Shaping a nanobody against methionine sulfoxide reductase MsrA

The target, bacterial peptide methionine sulfoxide reductase MsrA: MPRLLTLLLCLCPILAMAQQTATATFAGGCFWCMEQPFDQLPGVISTTVGYTGGKTKTPTYKAVSGGKTGHTEAVQIVYDPSKVSYKELLAIYWRNIDPTVSNKQFCDKGSQYRAEIFYHNQQQKQLAQQSKQDIINSKQVPKVVTPITKASKFYPAEDYHQNYYEKNPVRYKLYRKLCGRDKRLDELWD

The starting binder, a 121-residue nanobody: QVQLVESGGGLVQAGGSLRLSCAASGFTFSNVLMWWYRQAPGKEREWVAAIYSGTGSTWYADSVKGRFTISRDNAKNTVYLQMNSLKPEDTAVYYCNVHGYRSPSAGDDYWGQGTQVTVSA

Modelled complex:
């Protein structure tokens, strides 16, 4: 066998190992609330809260809060797929949203506060669709209307919004309690 | 439009007392979380106390617990901060705050212009 062919075989394993991280993007209303369940999860490298799913360029918090940009609040998760799977992220996602409603989540009304799964590839699409069907088949909730959509450009939110649950724990906990998010999640899933 | 107007600040000696007021208008005062924040020169704005207007439930930062009392008068759309046993480290501009929605990430924060509290040694 030529020594050149042996060199080509040695390079193939390096290319197969180049994919060390993956990206997931989820919307479920208040992105401060959506960041917390993922941010310190083993295998998650980073979380970023922001805006996606709309058509306007360079959206700001104020513009998105106005409800006319088409964007929704979302969390983008960079993770190590050898340590946590997309299927595991989906399981966490579903337990943290109300799948029975459109264009709102909990106390937040408007398309900018919708639940949505944004898939980045065909495997994510298939896994998301299967997870939705599994919840439908379980009959644990009366309906599942959460859309599954191809990911588009993600716009990071202002630094003030990143890791808010950690930076402002008392304010975060009080508003989350008054919104009734955890009470509703208990009604749906427990 | 939402307006918050703080008053009652001033110069006081350590160990003294002040009572701050925040007059609110432009929104329904019932069932909202009202806050007092403060900002010392060169420092980030920090929360001090909160009150839920619906039940009157209150929360305090550890640095002021036992010395400060937040209260409200829903008929006057007003929140108060009674500050006792004042220390030089309580010197700051004090701000009243309300959030337009109950959700932490929805809507806008509204702030007053602030009132200066200065505690001399």
């Amino acid at each position: 066998m030529p020594r050149l062919l042996t060199l080509l075989l040695c390079l193939c394993p390096i290319l197969a190992m180049a994919q060390q991280t993956a990206t997931a993007t989820f919307a479920g209303g208040c992105f401060w609330c959506m960041e917390q369940p993922f941010d310190q999860l083993p295998g998650v490298i980073s979380t970023t809260v922001g805006y996606t799913g709309g058509k306007t360029k360079t959206p700001t918090y104020k513009a998105v809060s106005g409800g006319k940009t088409g964007h929704t609040e979302a969390v983008q998760i960079v993770y190590d797929p050898s340590k946590v799977s997309y299927k595991e992220l989906l399981a966490i996602y579903w337990r943290n949203i109300d799948p029975t409603v459109s264009n709102k989540q909990f106390c937040d009304k408007g398309s900018q506060y919708r639940a949505e799964i944004f898939y980045h590839n065909q495997q994510q699409k298939q896994l998301a669709q299967q997870s939705k069907q599994d919840i439908i088949n379980s009959k644990q909730v009366p309906k599942v209307v959460t859309p599954i959509t191809k990911a588009s450009k993600f716009y990071p939110a202002e630094d003030y919004h990143q890791n808010y649950y950690e930076k402002n724990p008392v304010r975060y906990k009080l508003y989350r309690k008054l919104c009734g998010r955890d009470k509703r999640l208990d009604e749906l899933w427990d | 439009q939402v307006q918050l107007v703080e008053s009652g600040g001033g110069l006081v000696q350590a160990g003294g007392s002040l009572r701050l007021s925040c007059a609110a208008s432009g929104f329904t005062f019932s069932n909202v979380l009202m806050w007092w924040y403060r900002q010392a020169p060169g420092k980030e704005r920090e929360w001090v106390a909160a009150i839920y207007s619906g039940t009157g439930s209150t929360w305090y930062a550890d640095s002021v617990k036992g010395r400060f009392t937040i209260s409200r008068d829903n008929a006057k759309n007003t929140v108060y901060l009674q500050m006792n046993s004042l220390k030089p480290e309580d010197t700051a501009v004090y701000y009243c705050n309300v959030h337009g929605y109950r959700s932490p990430s929805a809507g806008d924060d509204y702030w007053g212009q602030g009132t200066q509290v200065t505690v001399s040694a």

Residues are numbered sequentially along each chain, not by an antibody scheme. All structures and binding outcomes here are computed rather than measured.

One part of the target site is a helical surface bearing V170, R171, L174, Y175, K177 and L178. The other includes C30, F31, W32, Y61, E73, C107, D108 and Y113. At the start, the binder's CDR1, CDR2 and framework meet the helical surface, while CDR3 spans both parts. Each step alters the template, meaning the best design so far.

With Y101R in CDR3, the predicted hold of the binder on the target is essentially unchanged. Tyrosine and arginine each only graze target Y175, so the new charge seems to find no use in this setting. The template stays.

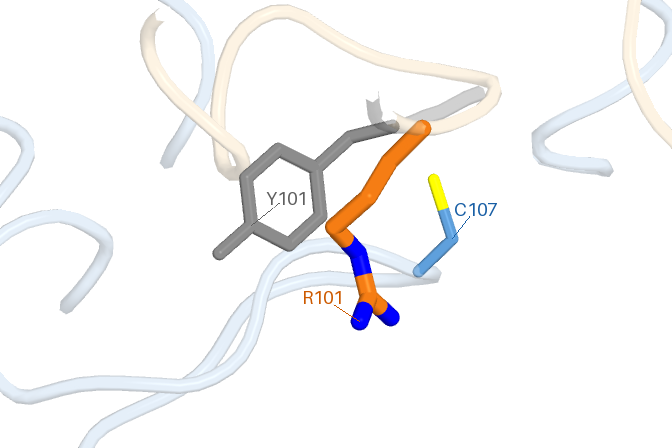
Y101R near target C107, with the old side chain gray, the new one orange and target residues blue. In every panel, a dashed line is a polar contact in that particular model; the discussion ignores those that don't recur across predictions.

According to the structural model, L33S in CDR1 decreases binding. The leucine rests against target L174, Y175 and L178, and the serine variant cannot be placed reliably. A small polar side chain probably leaves this hydrophobic patch poorly covered. Leucine is retained.

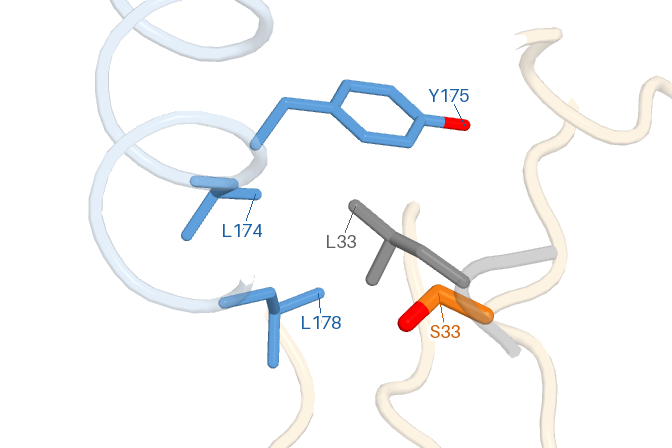
L33S overlaid on the template pose, with target L174, Y175 and L178.

With G107E in CDR3, the predicted affinity falls. The glycine backbone hydrogen-bonds to target Y61, whereas the variant's position is uncertain. Glycine needs little room and allows unusual backbone angles, and glutamate may fail on either ground. The replacement is dropped.

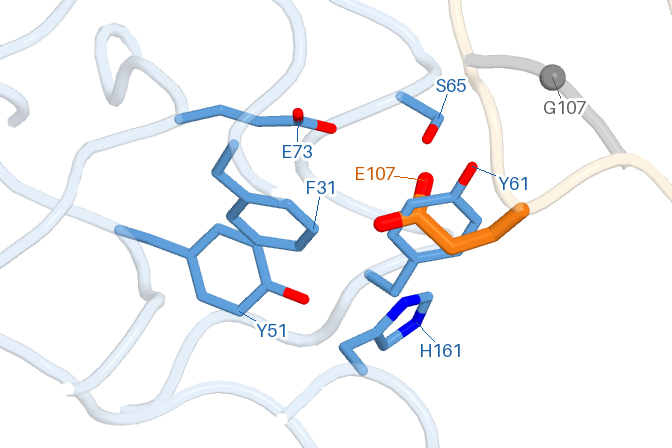
G107E overlaid on the template pose, with target F31, Y61, S65 and E73.

R102L in CDR3 is expected to raise affinity greatly. The arginine lies against target L178, while the leucine only brushes target C107 and C179. These contacts do not explain so large a gain, though removing a charge from largely nonpolar surroundings may help. This variant becomes the template.

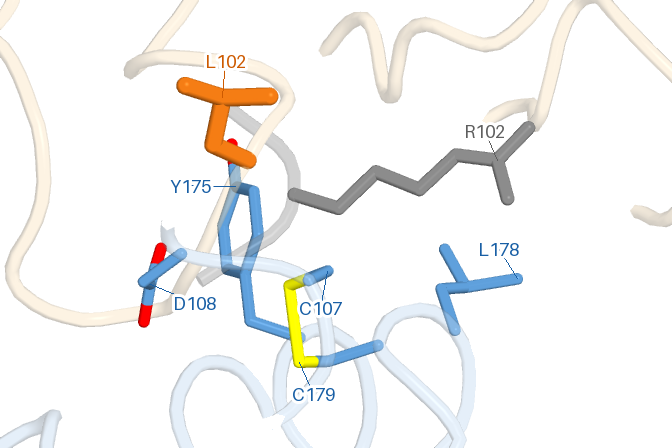
R102L with target C107, Y175, L178 and C179.

The binder bearing L33V + P104M is predicted to engage the target less tightly than the template does. The shorter valine loses target L174 and scarcely reaches Y175 and L178. Methionine 104 gives up the proline's contacts with target C30 and W32, lying instead on Y175 and L178. Binder W35 also loses its hydrogen bond to target Y175. Either replacement could be responsible, and neither is kept.

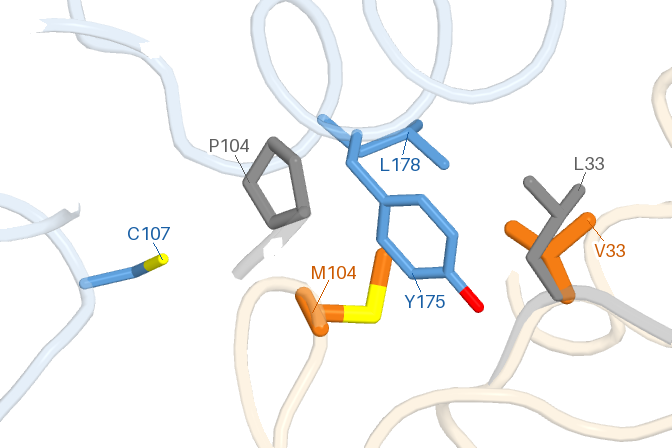
L33V + P104M with target C107, Y175 and L178, the template overlaid on the new pose.

After A106F + G107L, modeled binding is far worse than that of the template. Both original CDR3 residues hydrogen-bond to target Y61 through their backbones, and the alanine also touches target Y113. The variant has no dependable pose. Two bulky side chains plausibly crowd this close approach, and the pair is discarded.

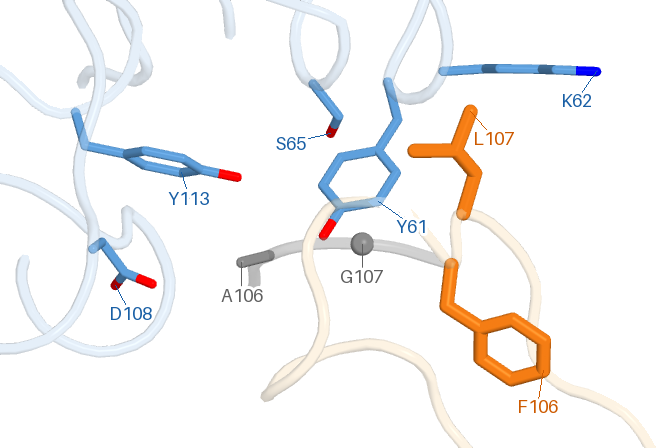
A106F + G107L with target Y61, K62, S65, D108 and Y113.

With H99N + P104F, the predicted hold loosens sharply. In the template, H99 lies against target Y175 and forms a backbone hydrogen bond with it, while P104 nestles among target C30, W32 and Y175. The model cannot settle on a placement for the variant. Lost packing at 99 and added bulk at 104 are both possible causes, and the template stands.

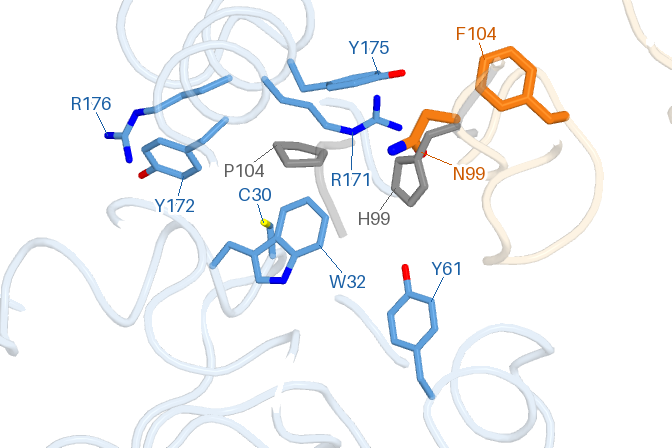
H99N + P104F overlaid on the template pose, with target C30, W32, R171 and Y175.

According to the model, P104L alone decreases binding. The leucine makes no lasting contact with the target, and neighboring binder S105 loses both its contact with target C30 and its backbone hydrogen bond to Y61. Proline's ring restricts the backbone, so its role may be to shape the loop, which none of the larger residues tried here can do in the same way. Proline stays.

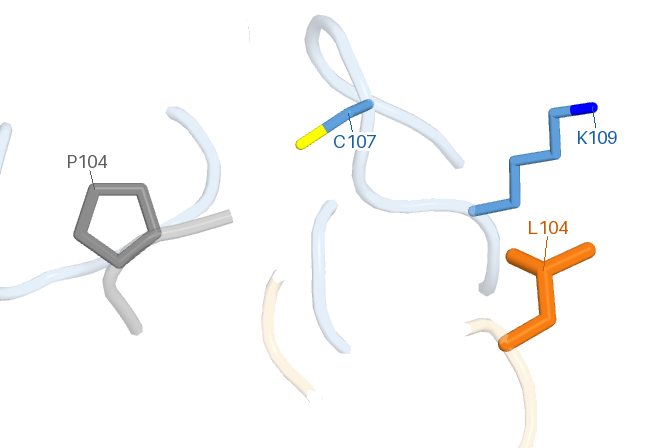
P104L with target C107 and K109, the template overlaid on the new pose.

With D108R + D109G in the binder's CDR3, the predicted affinity falls steeply. The two aspartates form salt bridges with target K62 and R171, respectively, and the variant cannot be positioned with confidence. Reversing one charge and removing the other likely spoils the match to these basic residues, though the effects cannot be separated. Both aspartates remain.

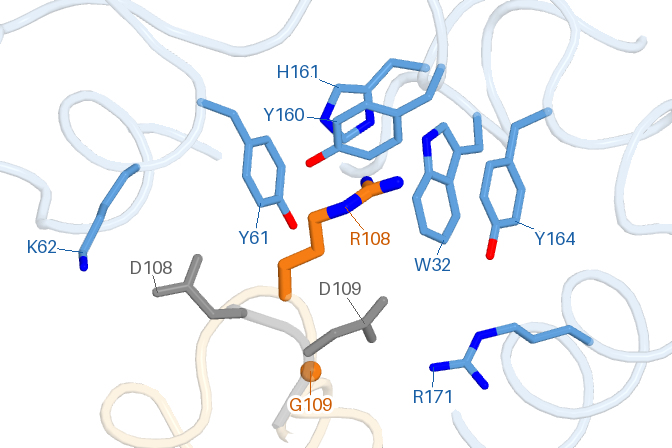
Binder D108R + D109G overlaid on the template pose, with target Y61, K62 and R171.

L102K is expected to lower affinity greatly. The leucine's light contacts with target C107 and C179 vanish, and the lysine finds no stable partner. Since both arginine and lysine fare much worse than leucine, this position appears to disfavor long, positively charged side chains. Leucine is kept.

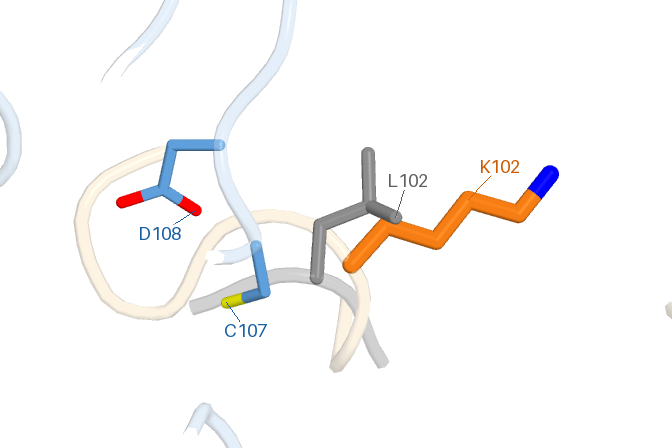
L102K with target C107 and D108.

The binder bearing Y52F + S105E is predicted to engage the target far less tightly than the template does. Y52 in CDR2 leans on target L178, while S105 fits against target C30, F31 and W32 and hydrogen-bonds to Y61 and E73. No reliable pose emerges for the variant. A glutamate beside target E73 could suffer crowding and repulsion, but the missing tyrosine hydroxyl may matter too. Neither replacement goes forward.

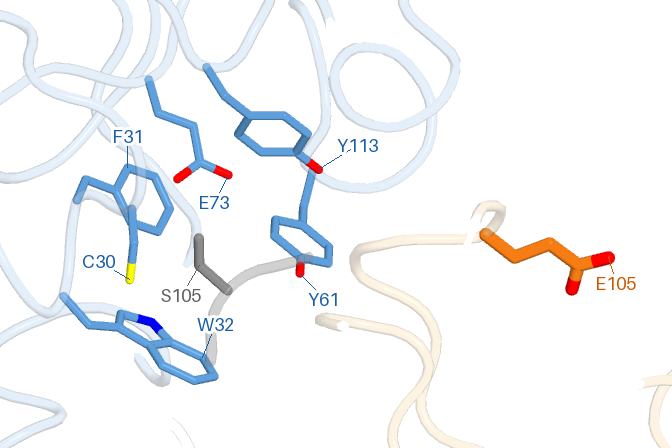
S105E from the paired replacement, overlaid on the template pose, with target C30, F31, W32 and E73.

After S105G, modeled binding is on par with that of the template. Glycine gives up the serine's packing and hydrogen bonds and only skims target Y61, E73 and Y113. Those interactions thus seem to contribute little on balance: a well-connected residue need not be essential. The template keeps its serine.

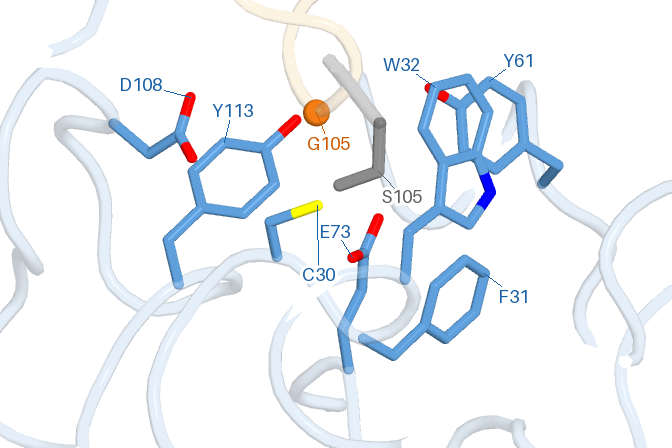
S105G with target C30, F31, W32, Y61, E73 and Y113.

With S57E in CDR2, the predicted hold tightens. The serine has no persistent contact, whereas the longer, negatively charged glutamate forms a salt bridge with target K177. This added pairing beside the hydrophobic patch probably accounts for the gain, and the variant becomes the template.

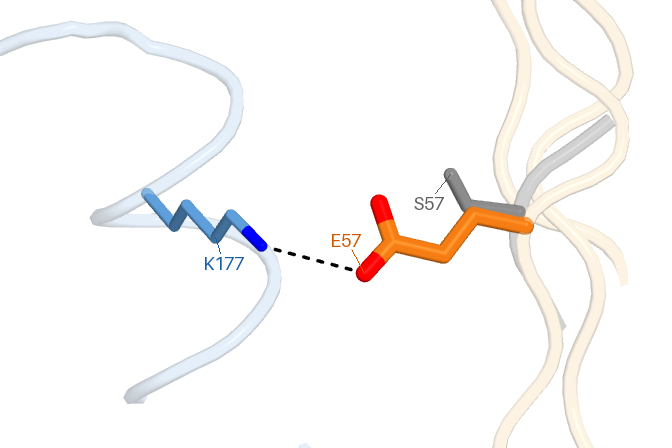
S57E with target K177.

According to the model, H99M + Y101R increases binding. The flexible methionine keeps the histidine's contact with target Y175 and adds W32 and R171. Where tyrosine 101 has no steady contact, arginine lies along target C30, W32, Y61 and Y175, hydrogen-bonds to Y61 and forms a salt bridge with E73. Binder L102 gains contact with target Y175 and binder D108 with target Y61, while binder L33 and W35 let go of Y175.

Y101R alone makes no clear difference in the starting design, so its new role may depend on M99 or on the replacements adopted since. The gain belongs to the pair, and both enter the template.

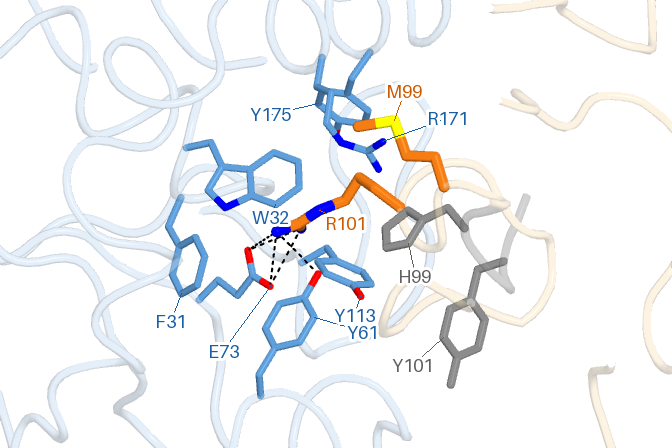
H99M + Y101R with target W32, Y61, E73, R171 and Y175, the previous template overlaid on the new pose.

With N97E in CDR3, the predicted affinity stays about where it was. A hydrogen bond to target R171 becomes a salt bridge, but binder R101 and D108 no longer rest against target Y61. The gain and losses may cancel, and asparagine is retained.

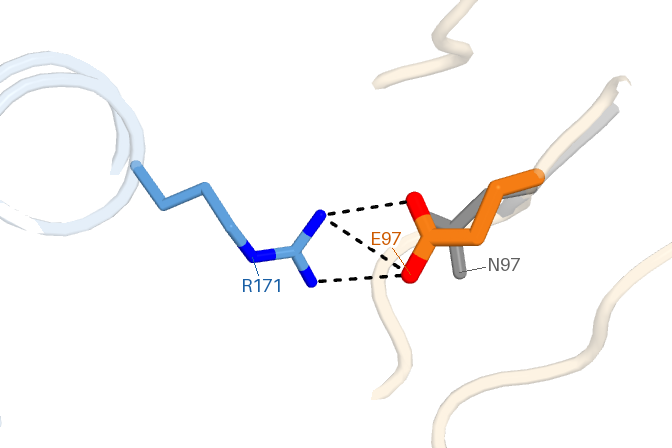
N97E with target R171.

R101F is expected to lower affinity. The pose shifts, and phenylalanine meets target L178 in place of the arginine's network around C30, W32, Y61, E73 and Y175. Binder L102 trades target Y175 and L178 for C107, and binder D108 leaves target Y61. An aromatic ring cannot pair with E73, which may explain why arginine suits this template better. Arginine stays.

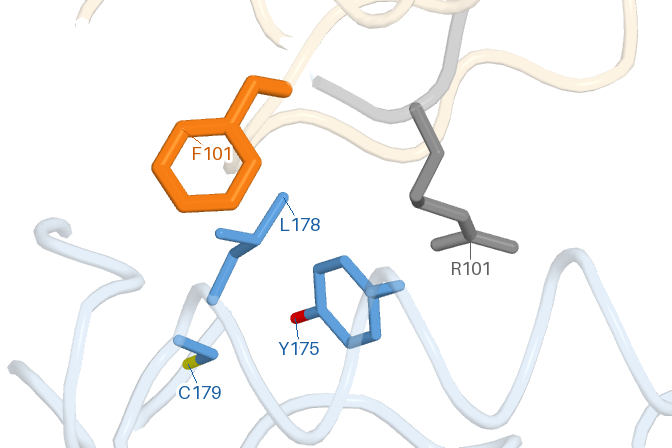
R101F with target Y175, L178 and C179, the template overlaid on the new pose.

The best design carries S57E + H99M + Y101R + R102L. Its interface is modeled with confidence, and it is predicted to bind far better than the starting nanobody.

Its sequence: QVQLVESGGGLVQAGGSLRLSCAASGFTFSNVLMWWYRQAPGKEREWVAAIYSGTGETWYADSVKGRFTISRDNAKNTVYLQMNSLKPEDTAVYYCNVMGRLSPSAGDDYWGQGTQVTVSA

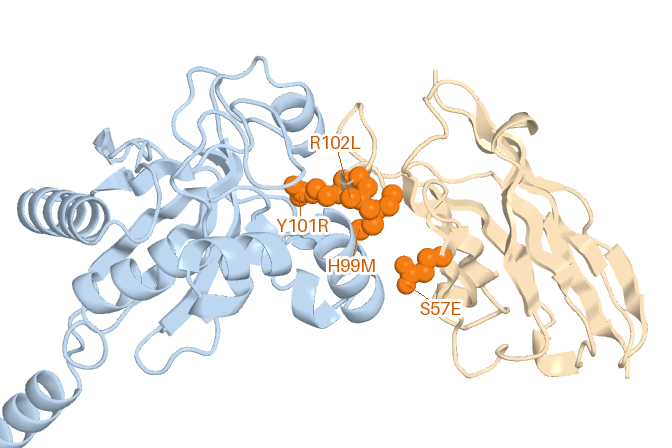
The final complex, with the target pale blue, the binder pale orange and side chains that differ from the start as orange spheres.

For this target, the predictions favor hydrophobic cover over V170, L174 and L178, supplied by binder L33, W35, W47, Y52 and W59. In CDR3 they favor leucine at 102 against target Y175 and L178, and methionine at 99 together with an arginine at 101 that reaches target W32, Y61 and E73. The target's basic residues suit acidic or polar partners: binder E57 for K177, and binder D109, Y37 and N97 for R171.

The predictions disfavor a small polar residue at binder position 33, positive charge at 102, phenylalanine at 101 and loss of the aspartate pair at 108 and 109. They also favor keeping proline at 104 and small residues at 105 to 107, even though most of that stretch makes no steady contact in the final complex.